Scientist: The target is pyridoxamine 5'-phosphate oxidase from Actinomycetes: MATWAEFTAEQPDMAAFVESRFAADRHALIATLRRDGAPRISGVEPDFLDGELWAGMMPNSLKSRDLRRDSRFALHCMSTTASMTEAGDAKISGTAEFWNNKDDYLKNLFDRTGWQPEPEEIDLFRFDVTEVVQITVEGDEMAVLSWHEGKGTRRVSKK

The starting binder is a nanobody: QVQLQESGGGLVQAGGSLRLSCAASGHIFSLDDSGWFRQAPGKEREFVGAINYLGFLKSYADSVKDRFTISRDNAKNTVYLEMNNLKPEDTAVYYCAAPDRNGKLVYVEENMSYWGQGTQVTVSS

The two are predicted to dock like this:
């Protein structure tokens, strides 16, 4: 497991691209695992705060219960256009840790957005990463950069 | 064209309740944060409260906290303002608003790009 900060130190350009894609539309998608192992896809708003990756969720929501049972997740940014060729895509996979001390997160949330939930009105997770994927279109090729913890980054180009 | 339409205003006695609705047409409102603002006669428009697009992050002006509740039904493209224990000072035209993108400060009127026509709420003593 790598923290987001450890990934960023290793791959600063890739981290900046990925952060820019999630900043372009705060709406993102998270995949979690149901009790029977079936996939669930839900909306989420990830936050990059003090070099770490966070998300607040509706308390006791299905995705929150999934993550507390099986911490594995995958995140996908939202497309801001009809085509990936204009902005590219970013994906993050890893494990989520349920976080009890919400004070710093909530202060930062208020300062950035004006949202002021009470601590019991949000379930908070910190995400650690095992895989990060960047997808861009460069000319007529699709470039896929994939980082895996302990294996570094590989680039594959496709037409 | 994007349009927001408020409804549910009216005359009510102090201590009473009203439920306002804000329905959207012309775009996918279920992806937008939404807020309520109000303007009393002779006063500037002020923030009342807001709700994020997923419906779980909320913010309220201090003057209405614990009396007003915001909710949304994204299947109906509608945001609601439940107003309880109304006071004469709640008398105002109430406006629904949404930004052109999420992530802006929700209590700042200038961050709102879409506005409804307003609905009058009058609280008699």

Numbering sequentially along each chain, how does it sit?

Colleague: Every structure and binding outcome here is computed, not measured. The binder's Asp33 in CDR1, Ala50, Asn52, Leu57 and Ser59 in CDR2, and Val106 in CDR3 gather around Trp115 on a target loop. Binder Phe56 lies against target Gly56, Met57, Met58 and Ile122, while binder Leu31, Tyr53 and Asn102 meet target His27.

Scientist: For the first step, is p.Asp33Asn/p.Leu57Gly/p.Leu105Gln a better binder than the start?

Colleague: No, it is predicted to be poorer, and no reliable pose emerges. Glycine removes the side chain that covered target Trp115 and Pro117, which may outweigh relieving Asp33's repulsion with target Glu45. The start remains the running best.

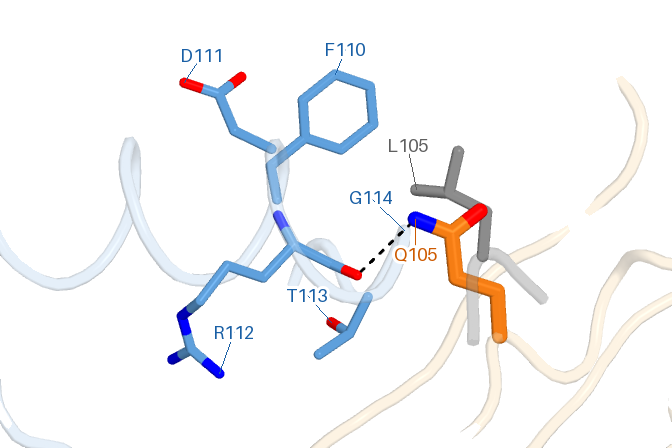
The p.Leu105Gln substitution near target Arg112 and Thr113, with old side chains gray, new ones orange and target residues blue. The close-ups each come from a single predicted structure, whose polar contacts are dashed; the text follows the consensus of the predictions, so the two can differ.

Scientist: Might p.Ala50Ile/p.Lys104Arg/p.Leu105Arg be expected to bind more poorly?

Colleague: No, it should bind better, and it becomes the running best. Leu105 rested on target Thr113; in a shifted pose, Arg105 forms a salt bridge with target Glu45 and lies against Trp115 and the like-charged Arg26. Binder Asp32 and Asp33 now pair with that Arg26. Ile50 still touches Trp115, and Arg104 has no lasting contact. The new charge pairs plausibly outweigh some lost backbone hydrogen bonds.

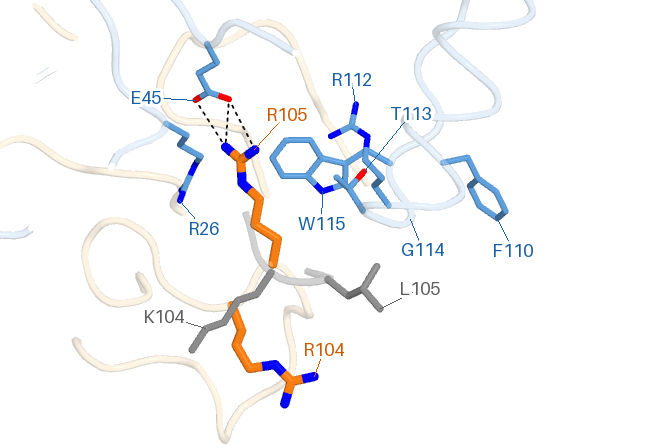
The p.Lys104Arg/p.Leu105Arg substitutions with target Arg26, Glu45 and Trp115.

Scientist: Does p.Asp33His/p.Asn102Gln/p.Gly103Asp make it stickier?

Colleague: No, less sticky by prediction, with its placement uncertain. Histidine gives up the charge Asp33 offered target Arg26, and the longer glutamine may not reproduce Asn102's hydrogen bonds to target Asp25 and the Arg26 backbone.

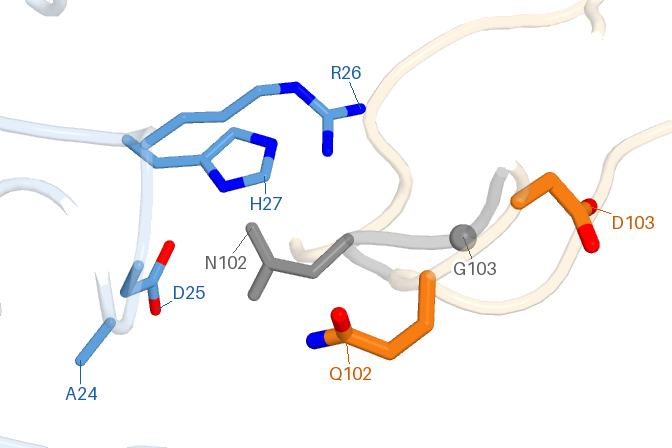
The p.Asn102Gln/p.Gly103Asp substitutions laid onto the earlier pose, beside target Asp25 and Arg26.

Scientist: What is the effect of p.Asp32Leu/p.Asn52Phe/p.Gly55Leu on binding?

Colleague: Strongly negative, the prediction says, and there is no dependable pose. Leucine cannot replace Asp32's bonds to target Arg26 and His27. The other substitutions add bulk beside target Trp115 and Met58, where room may be short.

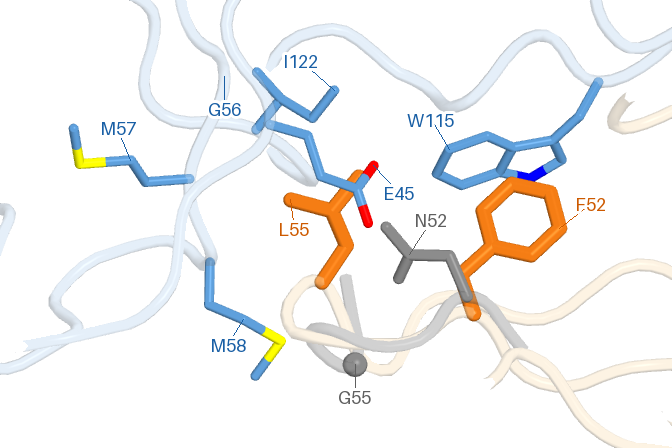
The p.Asn52Phe/p.Gly55Leu substitutions near target Met58 and Trp115.

Scientist: Does p.Leu54Phe/p.Gly55Leu/p.Phe56Leu gain or lose affinity?

Colleague: It loses a great deal of predicted affinity and finds no convincing pose. Leu54 lay along target Gly43 to Glu45, and Phe56's ring covered the methionine patch, so reshaping both may spoil the fit. Both variants with Leu55 fare badly, though neither isolates it.

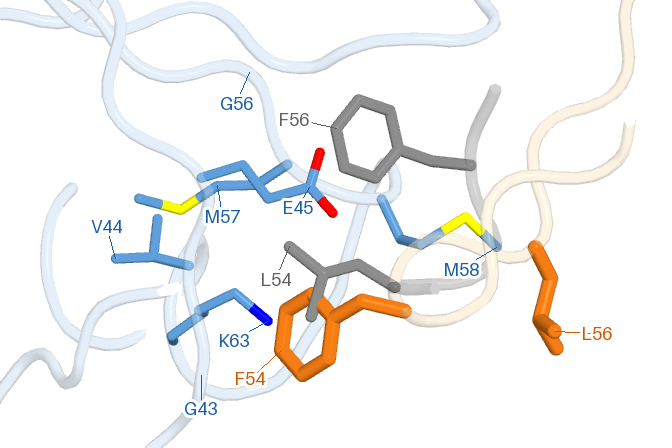
The p.Leu54Phe/p.Phe56Leu substitutions with target Val44, Glu45, Met57 and Met58.

Scientist: Should p.Tyr53Ser/p.Leu54Glu/p.Tyr107Leu be considered a gain-of-binding variant?

Colleague: Yes, it gains predicted binding and becomes the running best. Tyr53 leaned on target His27 and Glu45, whereas serine hydrogen-bonds to Glu45. Glu54 trades leucine's packing for a salt bridge with Lys63 on a target helix. Leu107 keeps tyrosine's contact with target Trp115, adding Gly114 and a backbone bond to Thr113. Polar CDR2 residues seem to suit this charged patch, though the credit is shared.

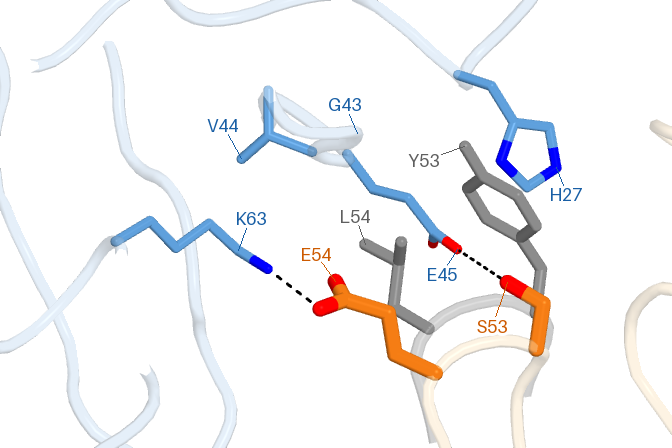
The p.Tyr53Ser/p.Leu54Glu substitutions with target His27, Glu45 and Lys63.

Scientist: Is p.Ile50Ala a better binder than the running best?

Colleague: Yes, it is predicted to be better, and it is carried forward. Both residues touch target Trp115, but with alanine restored, binder Lys58 and Ser59 regain hydrogen bonds to the backbone of target Gln116 and Gly114. The smaller side chain probably lets CDR2 settle closer, suggesting isoleucine was not behind the earlier gain.

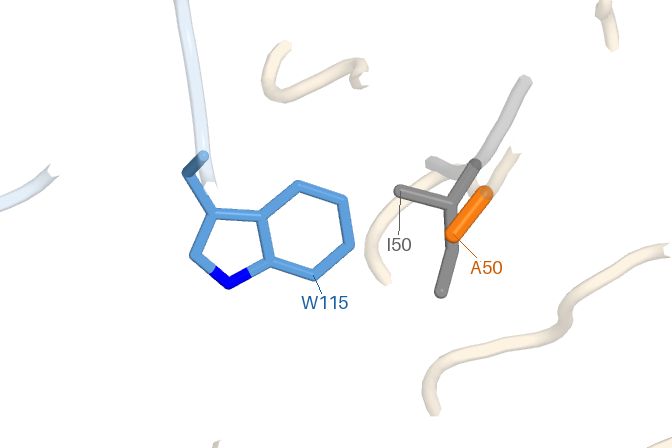
The p.Ile50Ala substitution beside target Trp115.

Scientist: Might p.Asp32Ser/p.Asp33Ser be expected to bind more poorly?

Colleague: Yes, much poorer binding is expected. Both aspartates paired with target Arg26, and neither serine does, although Ser33 still touches Trp115. Binder Leu107 also loses its backbone bond to target Thr113. Acidity here appears worth the repulsion from target Glu45.

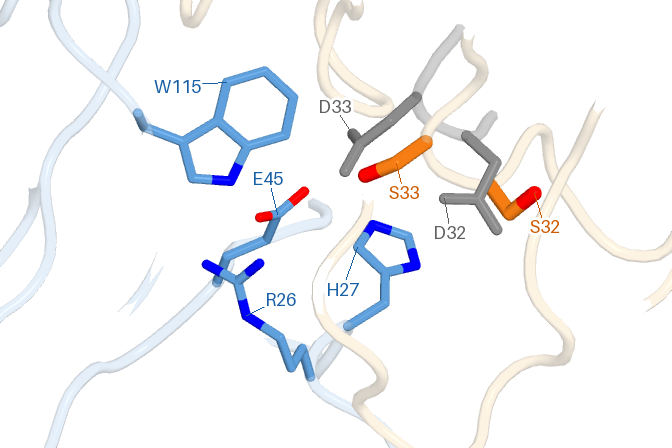
The p.Asp32Ser/p.Asp33Ser substitutions with target Arg26, Glu45 and Trp115.

Scientist: Does p.Leu57Phe/p.Ser59Thr make it stickier?

Colleague: No, it is modelled as far less sticky. Phe57 reaches beyond leucine's partners to target Leu109 and Ile122, but Thr59 lacks serine's hydrogen bond to target Gly114, and binder Lys58 loses its backbone pairing with target Gln116. The added bulk may pry CDR2 out of register.

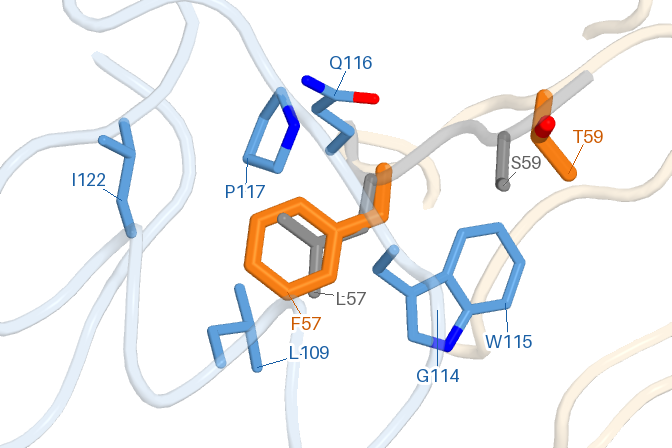
The p.Leu57Phe/p.Ser59Thr substitutions with target Leu109, Gly114, Trp115 and Gln116.

Scientist: What does p.Leu57Tyr/p.Lys58Arg/p.Arg101Ala do to binding?

Colleague: The computed effect is strongly negative. Tyr57 also reaches target Leu109 and Ile122, and again the bonds to Gly114 and Gln116 disappear. Ala101 keeps a backbone bond to target Arg26 but forfeits arginine's salt bridge with Asp25 and its contact with His27. Either set of losses could matter.

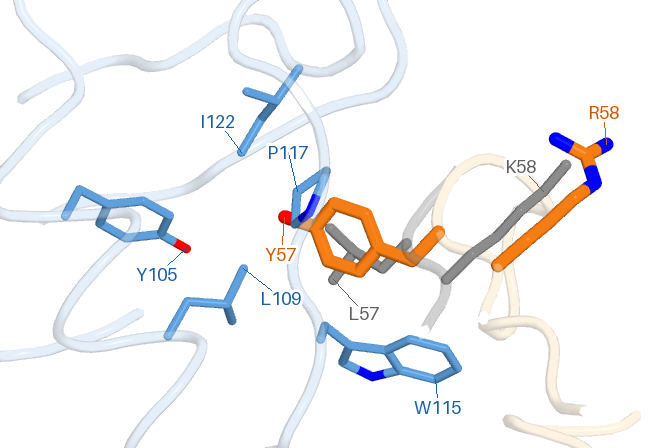
The p.Leu57Tyr/p.Lys58Arg substitutions near target Leu109, Trp115 and Ile122.

Scientist: Does p.Ser53Asp/p.Arg105Ser gain or lose affinity?

Colleague: Predicted affinity falls steeply. Ser53 was by now only grazing target Glu45; Asp53 bonds to target Arg26 and His27 but puts a negative charge beside that glutamate. Meanwhile Ser105 abandons arginine's salt bridge to Glu45 and merely brushes target Thr113. Together they probably leave too much acid uncompensated.

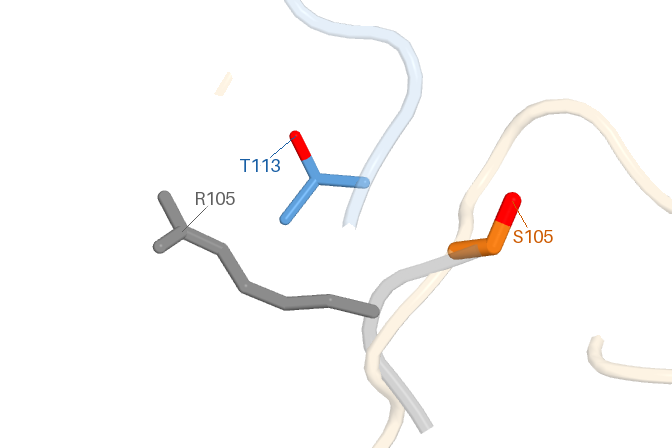
The p.Arg105Ser substitution beside target Thr113, with the old binder laid onto the new pose.

Scientist: Does p.Ile51Arg count as a gain-of-binding variant?

Colleague: No, it loses binding in the prediction. Either residue scarcely reaches target Trp115, and binder Lys58 even gains a salt bridge with target Glu121, so the contacts don't explain it. This isoleucine usually faces a nanobody's core, where a charge could be disruptive.

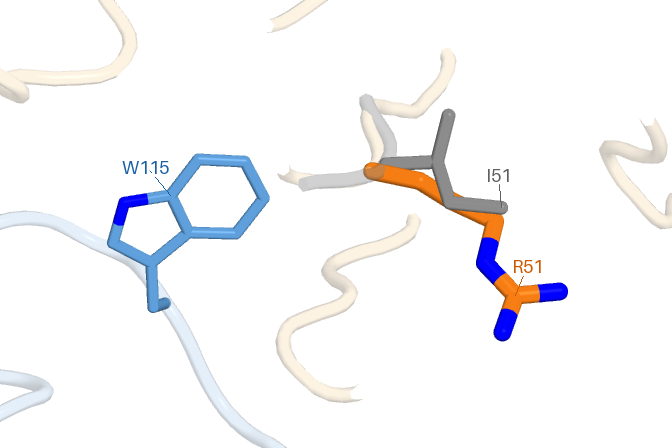
The p.Ile51Arg substitution near target Trp115.

Scientist: Is p.Asp100Asn/p.Arg101Trp better than the running best?

Colleague: No, it is predicted to bind more poorly. Position 100 contributes little direct contact either way. Trp101 rests on target Arg26 but gives up arginine's bonds to Asp25 and the Arg26 backbone, so a ring seems a poor exchange for that charge.

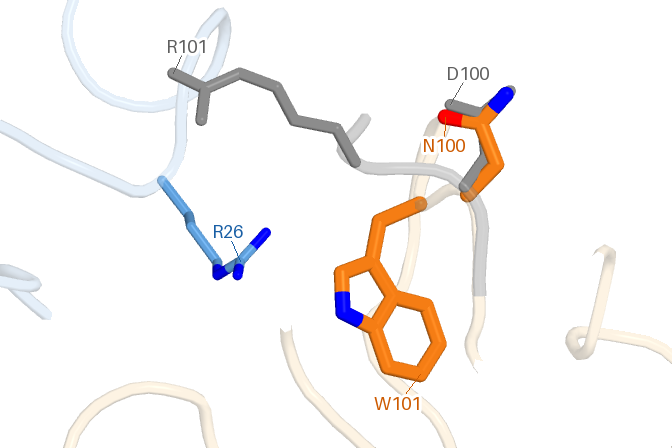
The p.Asp100Asn/p.Arg101Trp substitutions beside target Arg26, with the old binder laid onto the new pose.

Scientist: Might p.Asp32Met/p.Ala50Asn/p.Phe56Tyr bind more poorly?

Colleague: Yes, poorer binding is expected. Tyr56 keeps phenylalanine's contacts and adds a hydrogen bond to the backbone of target Gly56. However, Met32 drops the salt bridge to target Arg26, and backbone pairings with target Gln116 and Thr113 vanish. Asn50 still touches target Trp115 but, like isoleucine, may be too large.

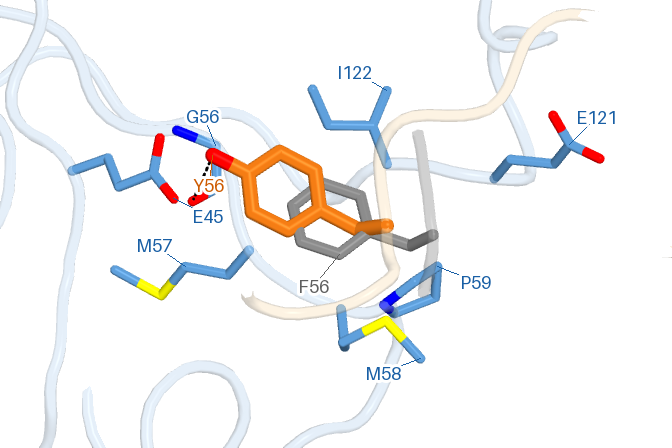
The p.Phe56Tyr substitution with target Gly56, Met57, Met58 and Ile122.

Scientist: Does p.Leu57Trp/p.Lys58Met/p.Arg101Tyr make it stickier?

Colleague: No, far less sticky by prediction, with no trustworthy pose to inspect. It again puts a large ring where leucine fitted against target Trp115 and Pro117, and again removes the charge facing target Asp25.

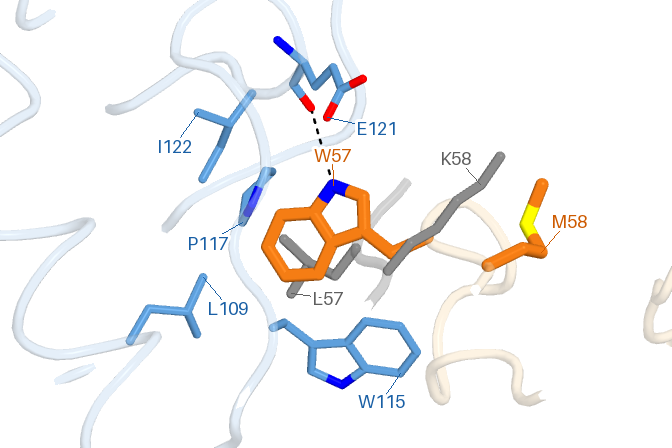
The p.Leu57Trp/p.Lys58Met substitutions near target Trp115, Pro117 and Glu121.

Scientist: What is the effect of p.Leu31Thr/p.Leu107Arg?

Colleague: Positive, as predicted binding goes, so it becomes the running best. Thr31, like leucine, only skims target His27. Arg107 keeps contact with target Gly114 but loses Trp115 and the Thr113 bond. Elsewhere, binder Asn102 and Arg104 engage target Arg26, and Arg105 turns from target Glu45 to the Asp111 backbone, while Asp32's salt bridge goes. The gain may come from CDR3 resettling, since the new side chains explain little themselves.

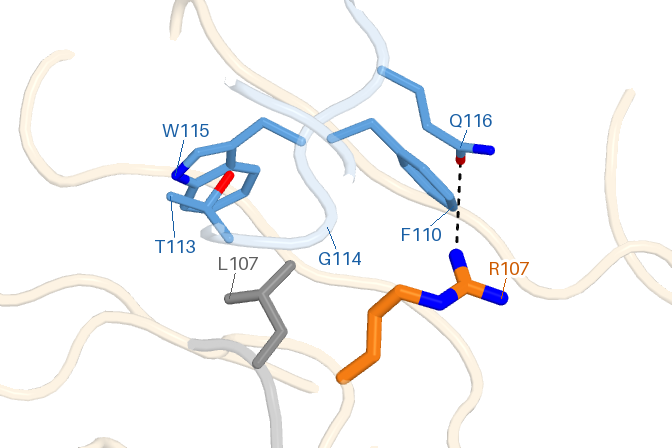
The p.Leu107Arg substitution with target Thr113, Gly114 and Trp115.

Scientist: Where does that leave the design?

Colleague: That variant is the overall best, with a confidently modelled interface and far better predicted binding than the start. It carries p.Leu31Thr/p.Tyr53Ser/p.Leu54Glu/p.Lys104Arg/p.Leu105Arg/p.Tyr107Arg and reads: QVQLQESGGGLVQAGGSLRLSCAASGHIFSTDDSGWFRQAPGKEREFVGAINSEGFLKSYADSVKDRFTISRDNAKNTVYLEMNNLKPEDTAVYYCAAPDRNGRRVRVEENMSYWGQGTQVTVSS

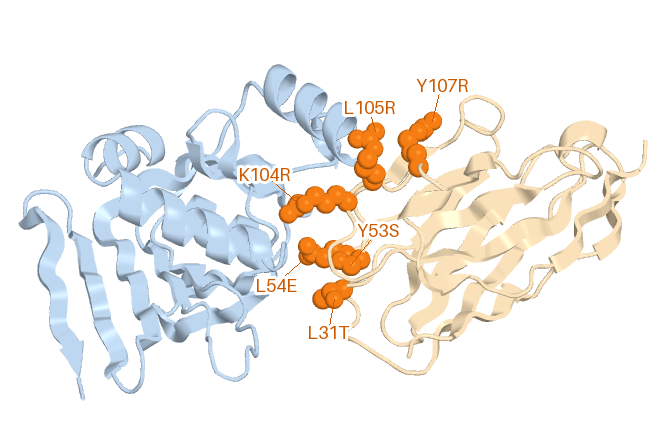
The whole final complex, with the target pale blue, the binder pale orange and side chains that differ from the start as orange spheres.

Scientist: So what does this target want from a binder?

Colleague: The predictions favor a close fit around target Trp115, with compact binder residues Ala50, Asn52, Leu57 and Ser59, and backbone pairing from Lys58 and Val106 to target Gln116 and Thr113. They favor a ring at binder position 56 over the target's methionines, and matched charges nearby: Asp33 for target Arg26, Glu54 for target Lys63, and Arg101 for target Asp25. A long, basic Arg105 can reach either target Glu45 or the backbone around Asp111.

They disfavor enlarging binder position 50 or charging 51, the only substitutions tested alone. Grouped substitutions also argue against aromatics at 57, leucine at 55, stripping CDR1 of its acids and replacing Arg101. Extra packing is not favored when it comes with lost hydrogen bonds along the target's Trp115 loop.